The surface this binder covers is a stretch of helices and loops, rich in arginine, on holo-[acyl-carrier-protein] synthase from a Chloroflexota bacterium.

Target sequence: MLRDPSYQHELPALGVDIVRVERIAGVLQRHPTRFEARVLTDAERSYVRARPENMAGRWAAKEAVSKVLGLGVRGIGWREIEIERLSTGQPMVRLHGNAALRAVQLGIAAIAVSITHEREYAVAVAFGQRTAIEA

Starting binder, an 88-residue minibinder: MKYKDLTEEEKKILEALFNALRKKYPEEDVEEIKEILKERIDEGLDDENFDEFIEKLKEFYDENGELSIDGVIDAMIMFNVPLPDDNR

Here is the predicted structure of the unmutated complex.
């Protein structure tokens, strides 16, 4: 039995991205300082060694999170979506600035992300957990 | 800010971007990107990322006053603007 439109706010928000590593490698090679500075926080630069597959995975993760939040060129910079690495190696999303505000607007309490990469592709999936509306 | 509220300069820069894309991508793909970009501009929370994107594009003008396709593609990737036949 389908519920009215208000029920749809209880579904998780999903984002997925796949990117060719060579595309990211090209941008990194042509703009090594600017690309990293545009995309990565200072904290993230300590994790991401200047290897194309690592950069591609991080970029795909931020893209997937951006899709969960529904923004792009306007309103959210890549540095507002920080992918932390836990001591276990597991990635964790930290939102800053307008990205954090957008998550509140959408009723998203947290975003989980999973990242994998090969020589040719990086793939990331993001999953937005909604806050309890009636809690 | 809405897409309709762009300055004449901003509109000219975006048109130069689309012209550069047409050198590499089919017209129907470029039109799709144009509509996506309009949507993203209309849906944004503030204009800072867009202003930075426009300023970045200006760096890629060649001596003939046209945007280099390689520069356009790099800027689009750096600023999360989807490319034709990307995973959209």
């Amino acid at each position: 039995m389908l519920r009215d439109p208000s029920y749809q706010h209880e579904l998780p928000a999903l984002g997925v991205d796949i990117v060719r590593v060579e595309r990211i490698a090209g941008v990194l090679q042509r703009h090594p300082t600017r690309f990293e500075a545009r995309v990565l926080t200072d904290a993230e630069r300590s994790y991401v060694r200047a290897r194309p597959e690592n950069m591609a995975g991080r970029w795909a993760a931020k893209e997937a999170v951006s899709k969960v939040l529904g923004l792009g060129v306007r309103g959210i910079g890549w540095r507002e979506i920080e992918i932390e690495r836990l001591s276990t190696g597991q990635p964790m999303v930290r939102l800053h600035g307008n990205a954090a505000l957008r998550a509140v607007q959408l009723g998203i309490a947290a975003i989980a992300v999973s990242i994998t990469h090969e020589r040719e592709y990086a793939v990331a999936v993001a999953f937005g957990q909604r806050t309890a509306i009636e809690a | 800010m809405k897409y309709k509220d762009l300055t004449e300069e901003e509109k000219k820069i975006l048109e130069a971007l689309f012209n550069a894309l047409r050198k590499k991508y089919p017209e129907e793909d470029v039109e799709e990107i144009k509509e996506i970009l309009k949507e993203r501009i209309d849906e944004g929370l503030d204009d800072e990322n867009f202003d930075e994107f426009i300023e970045k594009l200006k760096e890629f003008y060649d001596e003939n006053g046209e945007l280099s396709i390689d520069g356009v593609i790099d800027a689009m990737i750096m600023f999360n603007v989807p490319l034709p036949d990307d995973n959209r």

All structures and binding effects here come from computation, not experiment. Each mutant is compared with the parent sequence, the best design so far, and substitutions are always in the binder.

## E43N/N49Q

Q: E43 sits in helix 2 and N49 in helix 3 of the starting binder, which has no reliable docking position. True or false: E43N/N49Q leaves predicted binding about the same?

A: False; it is predicted to bind worse. The mutant cannot be placed reliably either, so contacts offer no explanation.

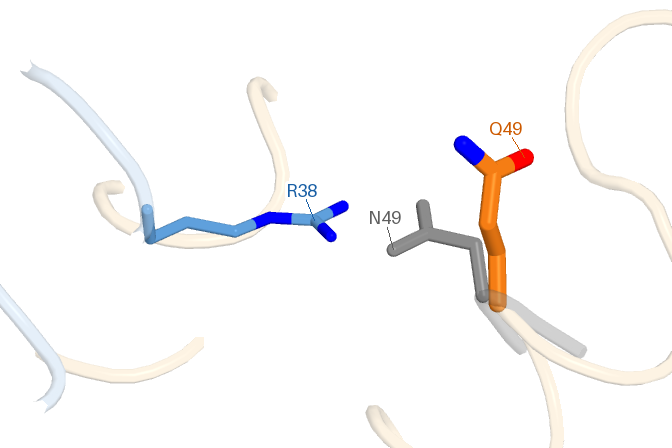
N49Q near target R38, with the old binder overlaid on the new pose, the old side chain gray, the new one orange and target residues blue. Only one of the repeated predictions is pictured each time, with dashes for its possible hydrogen bonds; the discussion ignores those that don't recur across predictions.

## G44A/E59Y

Q: Loop residue G44 and helix 3's E59 have no dependable contacts yet. In the model, does G44A/E59Y tighten or loosen the complex?

A: It loosens it, though the placement remains too uncertain to say why.

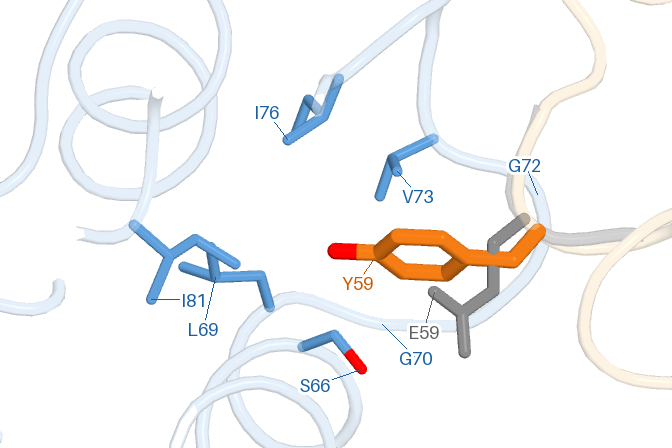
E59Y near target S66, V73 and I76, with the old binder overlaid on the new pose.

## K56D

Q: K56, in helix 3, has no established partner either. Does predicted binding drop with K56D?

A: No, it climbs sharply, and the binder takes up a defined position. D56 lies against target R34 and forms salt bridges with R34 and R38. Reversing the charge probably turns repulsion from these arginines into attraction. This mutant becomes the parent sequence.

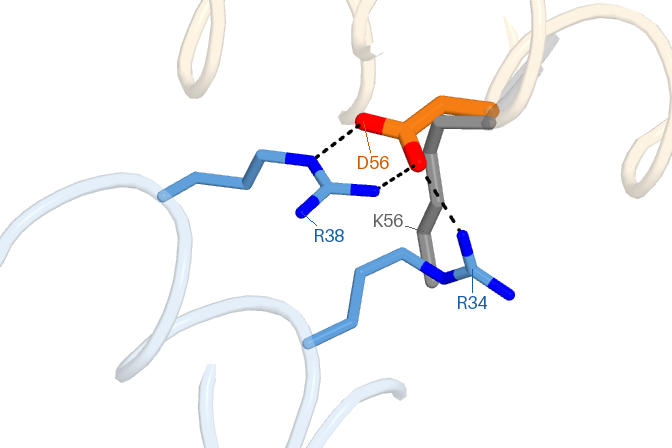
K56D with target R34 and R38, the old binder overlaid on the new pose.

## G71D/N80R

Q: G71 in helix 4 has no consistent partner, while loop residue N80 touches target V73 and W78 and hydrogen-bonds to the I76 backbone. True or false: G71D/N80R and its parent bind about equally in the model?

A: False; the mutant is predicted to bind better, and both substitutions are kept. R80 retains the backbone bond, rests against target G77 and W78, and adds a salt bridge to E63 and a hydrogen bond to S66. D71 only grazes target H31. The arginine's reach and charge are the likelier cause, though neither change is tested alone.

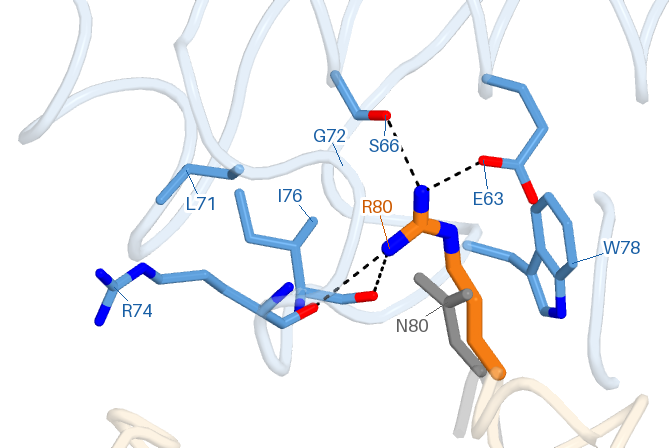
N80R with target E63, S66, I76 and W78.

## R40S/D74Q

Q: R40 in helix 2 rests against target G75. D74 in helix 4 forms a salt bridge with target R30 and a hydrogen bond with H31. Does R40S/D74Q tighten or loosen the modelled complex?

A: It loosens it. S40 loses touch with the target, Q74 trades the salt bridge for a hydrogen bond to R30, and the binder shifts, pulling L45 off target N98 and L101. Either the shorter side chain or the missing charge could be responsible.

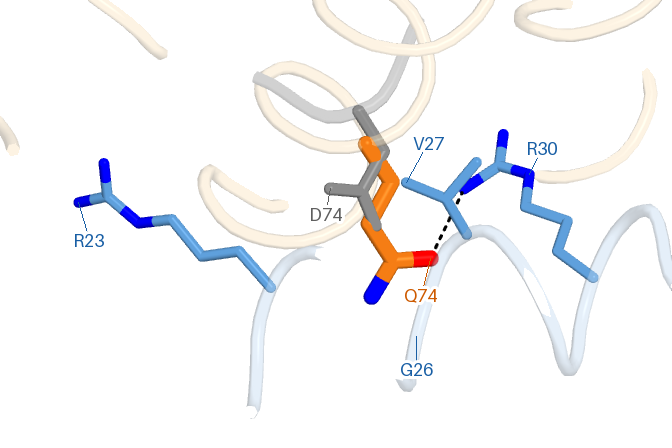
D74Q with target G26, V27 and R30, the old binder overlaid on the new pose.

## E43Y/M78E

Q: E43 pairs with target R74 and makes a backbone hydrogen bond with N98. M78, in helix 4, nestles among target H31, R34, F35 and R38. Judge E43Y/M78E: does predicted binding drop?

A: Yes, steeply. Y43 touches R74 but cannot form a salt bridge, and E78 keeps F35 and R38 but loses H31 and R34. Even beside arginines, an acid may be a poor fit for a niche lined by F35, although the tyrosine could share the blame.

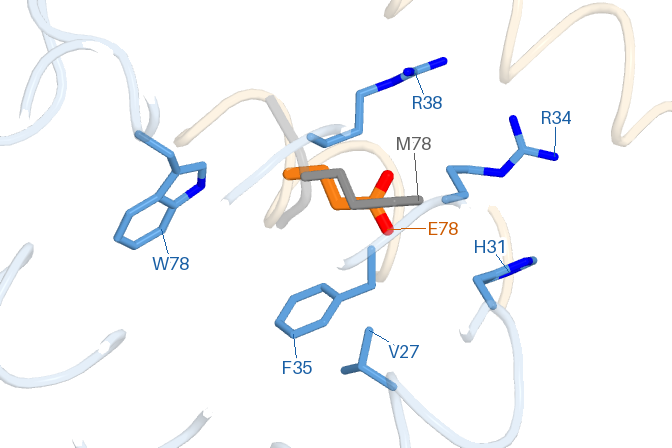
M78E with target H31, R34, F35 and R38.

## E52L

Q: E52 in helix 3 forms salt bridges with target R38 and R79. True or false: E52L makes little difference to predicted binding?

A: False; the mutant is predicted to bind worse. Leucine still touches R38, but the salt bridges vanish, as does the one from binder E55 to R38. Nonpolar contact apparently cannot replace the charge here.

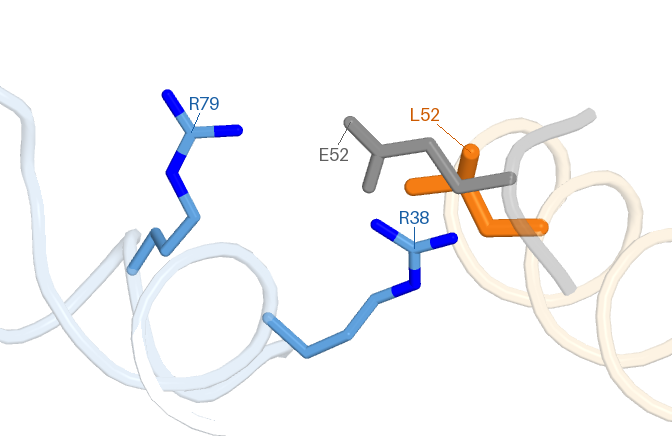
E52L with target R38 and R79.

## M78V/R80E

Q: M78 fills the niche by target F35, and binder R80 bonds to target E63, S66 and I76. In the model, does M78V/R80E tighten or loosen the complex?

A: It loosens it greatly, and the binder no longer docks reliably. Valine may be too short for the niche, and glutamate would be expected to repel target E63, but their effects cannot be separated.

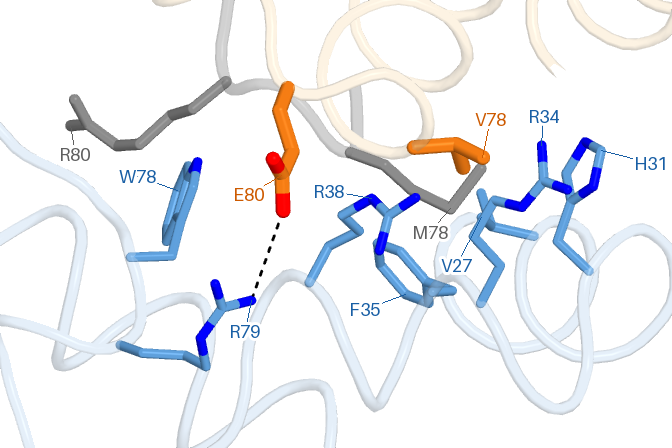
M78V/R80E with target F35, R38, W78 and R79.

## R40I/E52D

Q: Binder R40 leans on target G75, and E52 pairs with target R38 and R79. Does R40I/E52D lower predicted binding?

A: Yes, it drops. D52 preserves the salt bridges, whereas I40 only brushes G75. That casts suspicion on losing R40, though aspartate's shorter reach might also matter.

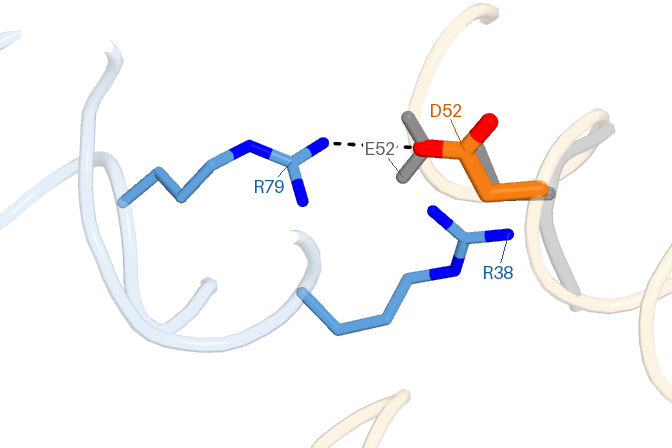
E52D with target R38 and R79.

## P26S/D70E

Q: Neither loop residue P26 nor helix 4's D70 makes lasting contact with the target. True or false: P26S/D70E and its parent bind about equally in the model?

A: False; the mutant is predicted to bind better and becomes the parent sequence. S26 stays off the interface, while E70 forms a salt bridge with target R30. One extra methylene plausibly brings the charge within range, although S26 could contribute indirectly.

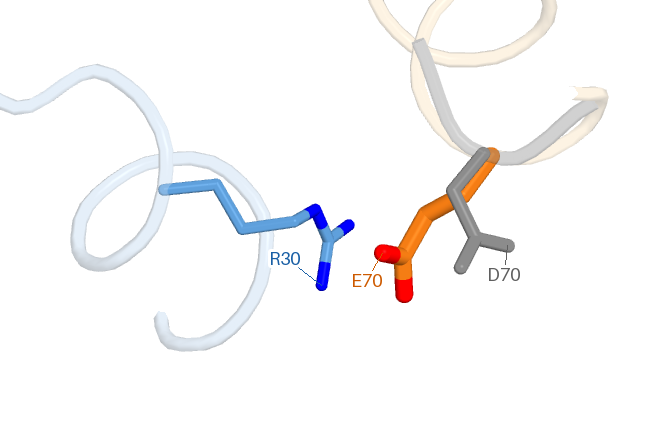
D70E with target R30.

## D46S/I77F

Q: Loop residue D46 has no regular partner, and I77 in helix 4 makes a backbone hydrogen bond with target W78. Does D46S/I77F tighten or loosen the modelled complex?

A: It loosens it. S46 still has no partner, while F77 reaches target R23, I24, V27 and W59. However, binder E43 and L45 let go of target N98, so the bulky ring may gain its contacts at the expense of the fit elsewhere.

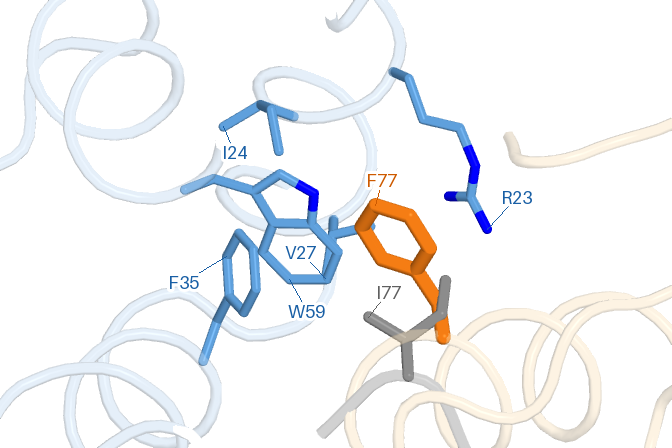
I77F with target R23, I24, V27 and W59.

## L45M

Q: Loop residue L45 lies against target G97, N98 and L101. Does predicted binding drop with L45M?

A: No, it holds steady. Methionine keeps N98 and L101, suggesting that either nonpolar side chain suits this patch. The parent retains L45.

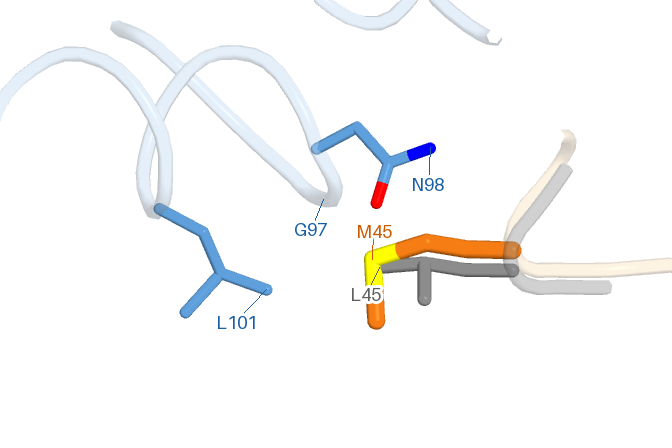
L45M with target G97, N98 and L101.

## N49Q/I69P

Q: N49 skims target R79, and I69 in helix 4 has no persistent target contact. True or false: N49Q/I69P leaves predicted binding about the same?

A: True. Q49 hydrogen-bonds to target E80 and P69 stays off the interface, while binder E52 loses its salt bridge to R38. Gains and losses may cancel, and the parent stays.

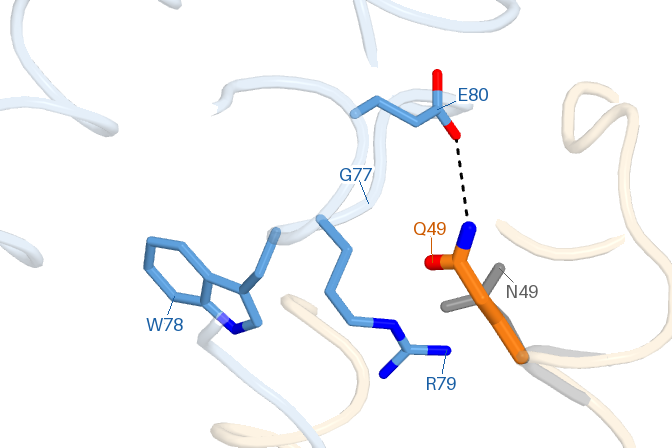
N49Q with target R79 and E80.

## E43N/F60I

Q: E43 touches target R74 and makes a backbone hydrogen bond with N98. F60, in helix 3, covers target H31 and R34. In the model, does E43N/F60I tighten or loosen the complex?

A: It loosens it. N43 only grazes N98, and I60 touches H31 alone. Both smaller side chains give up an arginine contact, so either may account for the decline.

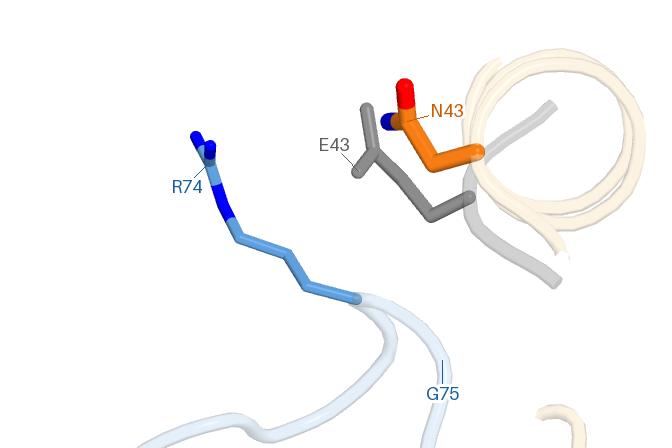
E43N with target R74 and G75.

## L45M/I73R

Q: L45 sits on the target's G97, N98 and L101 patch, while I73 in helix 4 has no firm partner. Judge L45M/I73R: does predicted binding drop?

A: No, it is essentially unchanged, and neither substitution is kept. M45 covers the same patch, and R73 finds no partner, which probably explains why its charge matters little.

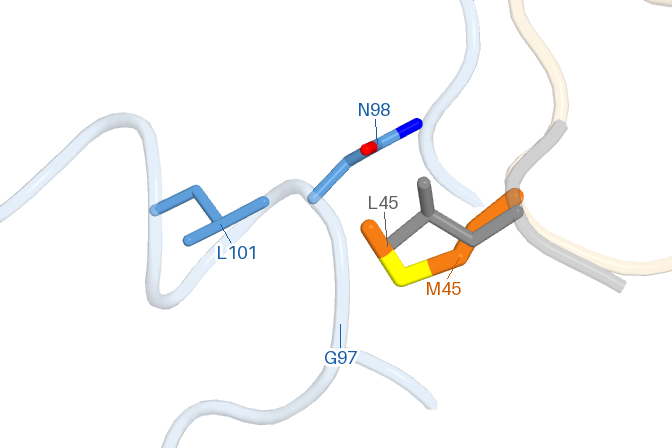
L45M with target G97, N98 and L101.

## D56Q

Q: D56 forms salt bridges with target R34 and R38. True or false: D56Q and its parent bind about equally in the model?

A: False; the mutant is predicted to bind far worse. Q56 still touches R34, but the salt bridges disappear, and binder E43 and L45 lose target N98. Together with K56D, this suggests that the position needs a negative charge, and that merely removing a positive one is not enough.

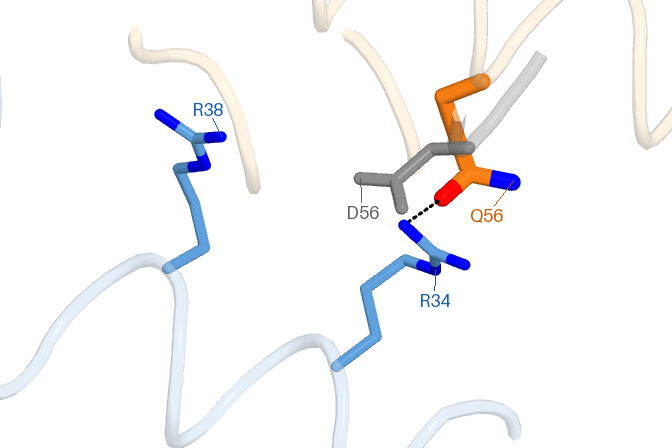
D56Q with target R34 and R38.

## E66K/F79H

Q: Neither loop residue E66 nor helix 4's F79 consistently meets the target. Does E66K/F79H tighten or loosen the modelled complex?

A: It loosens it. H79 reaches target R38 and K66 finds no partner, while binder E43, L45 and R80 each give up contact. A disturbed fit or added positive charge might be responsible, but the contacts do not settle it.

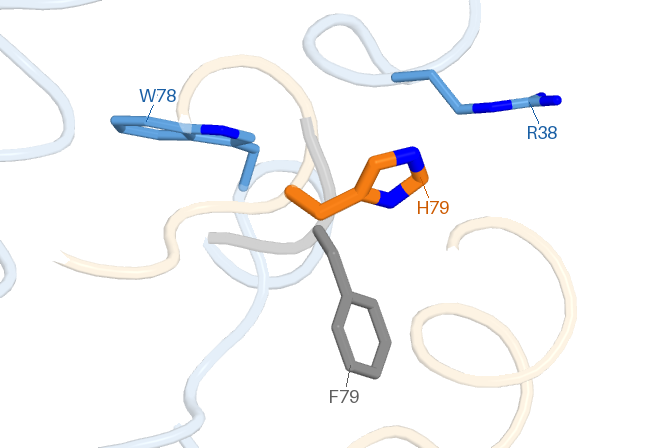
F79H with target R38 and W78.

## What the target wants

The best design carries P26S/K56D/D70E/G71D/N80R. It docks confidently in the model and is predicted to bind far better than the start.

Final binder: MKYKDLTEEEKKILEALFNALRKKYSEEDVEEIKEILKERIDEGLDDENFDEFIEDLKEFYDENGELSIEDVIDAMIMFRVPLPDDNR

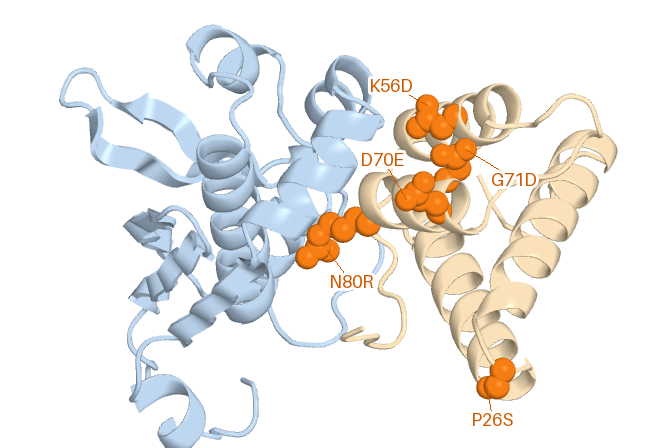
The final complex, with the target pale blue, the binder pale orange and side chains that differ from the start as orange spheres.

Above all, the predictions favor acidic side chains facing the target's arginines. The clearest case is binder D56 at target R34 and R38, followed by E52 at R38 and R79. Binder E55 and E59 reinforce that cluster, E70 and D74 meet target R30, and E39 and E43 lie by target R74. The charge preference reverses at binder position 80, where a long, basic arginine reaches target E63 and S66.

Between these charges, the favored design uses nonpolar packing: binder M78 beside target F35, F60 over H31 and R34, and leucine or methionine at position 45 against N98 and L101.

The predictions argue against neutralizing binder positions 52 or 56. Less certainly, since these changes came in pairs, they also disfavor replacing R40, E43, F60, D74, M78 or R80, or putting a bulky ring at 77. New contacts are no guarantee of better predicted binding when existing ones are lost along the way.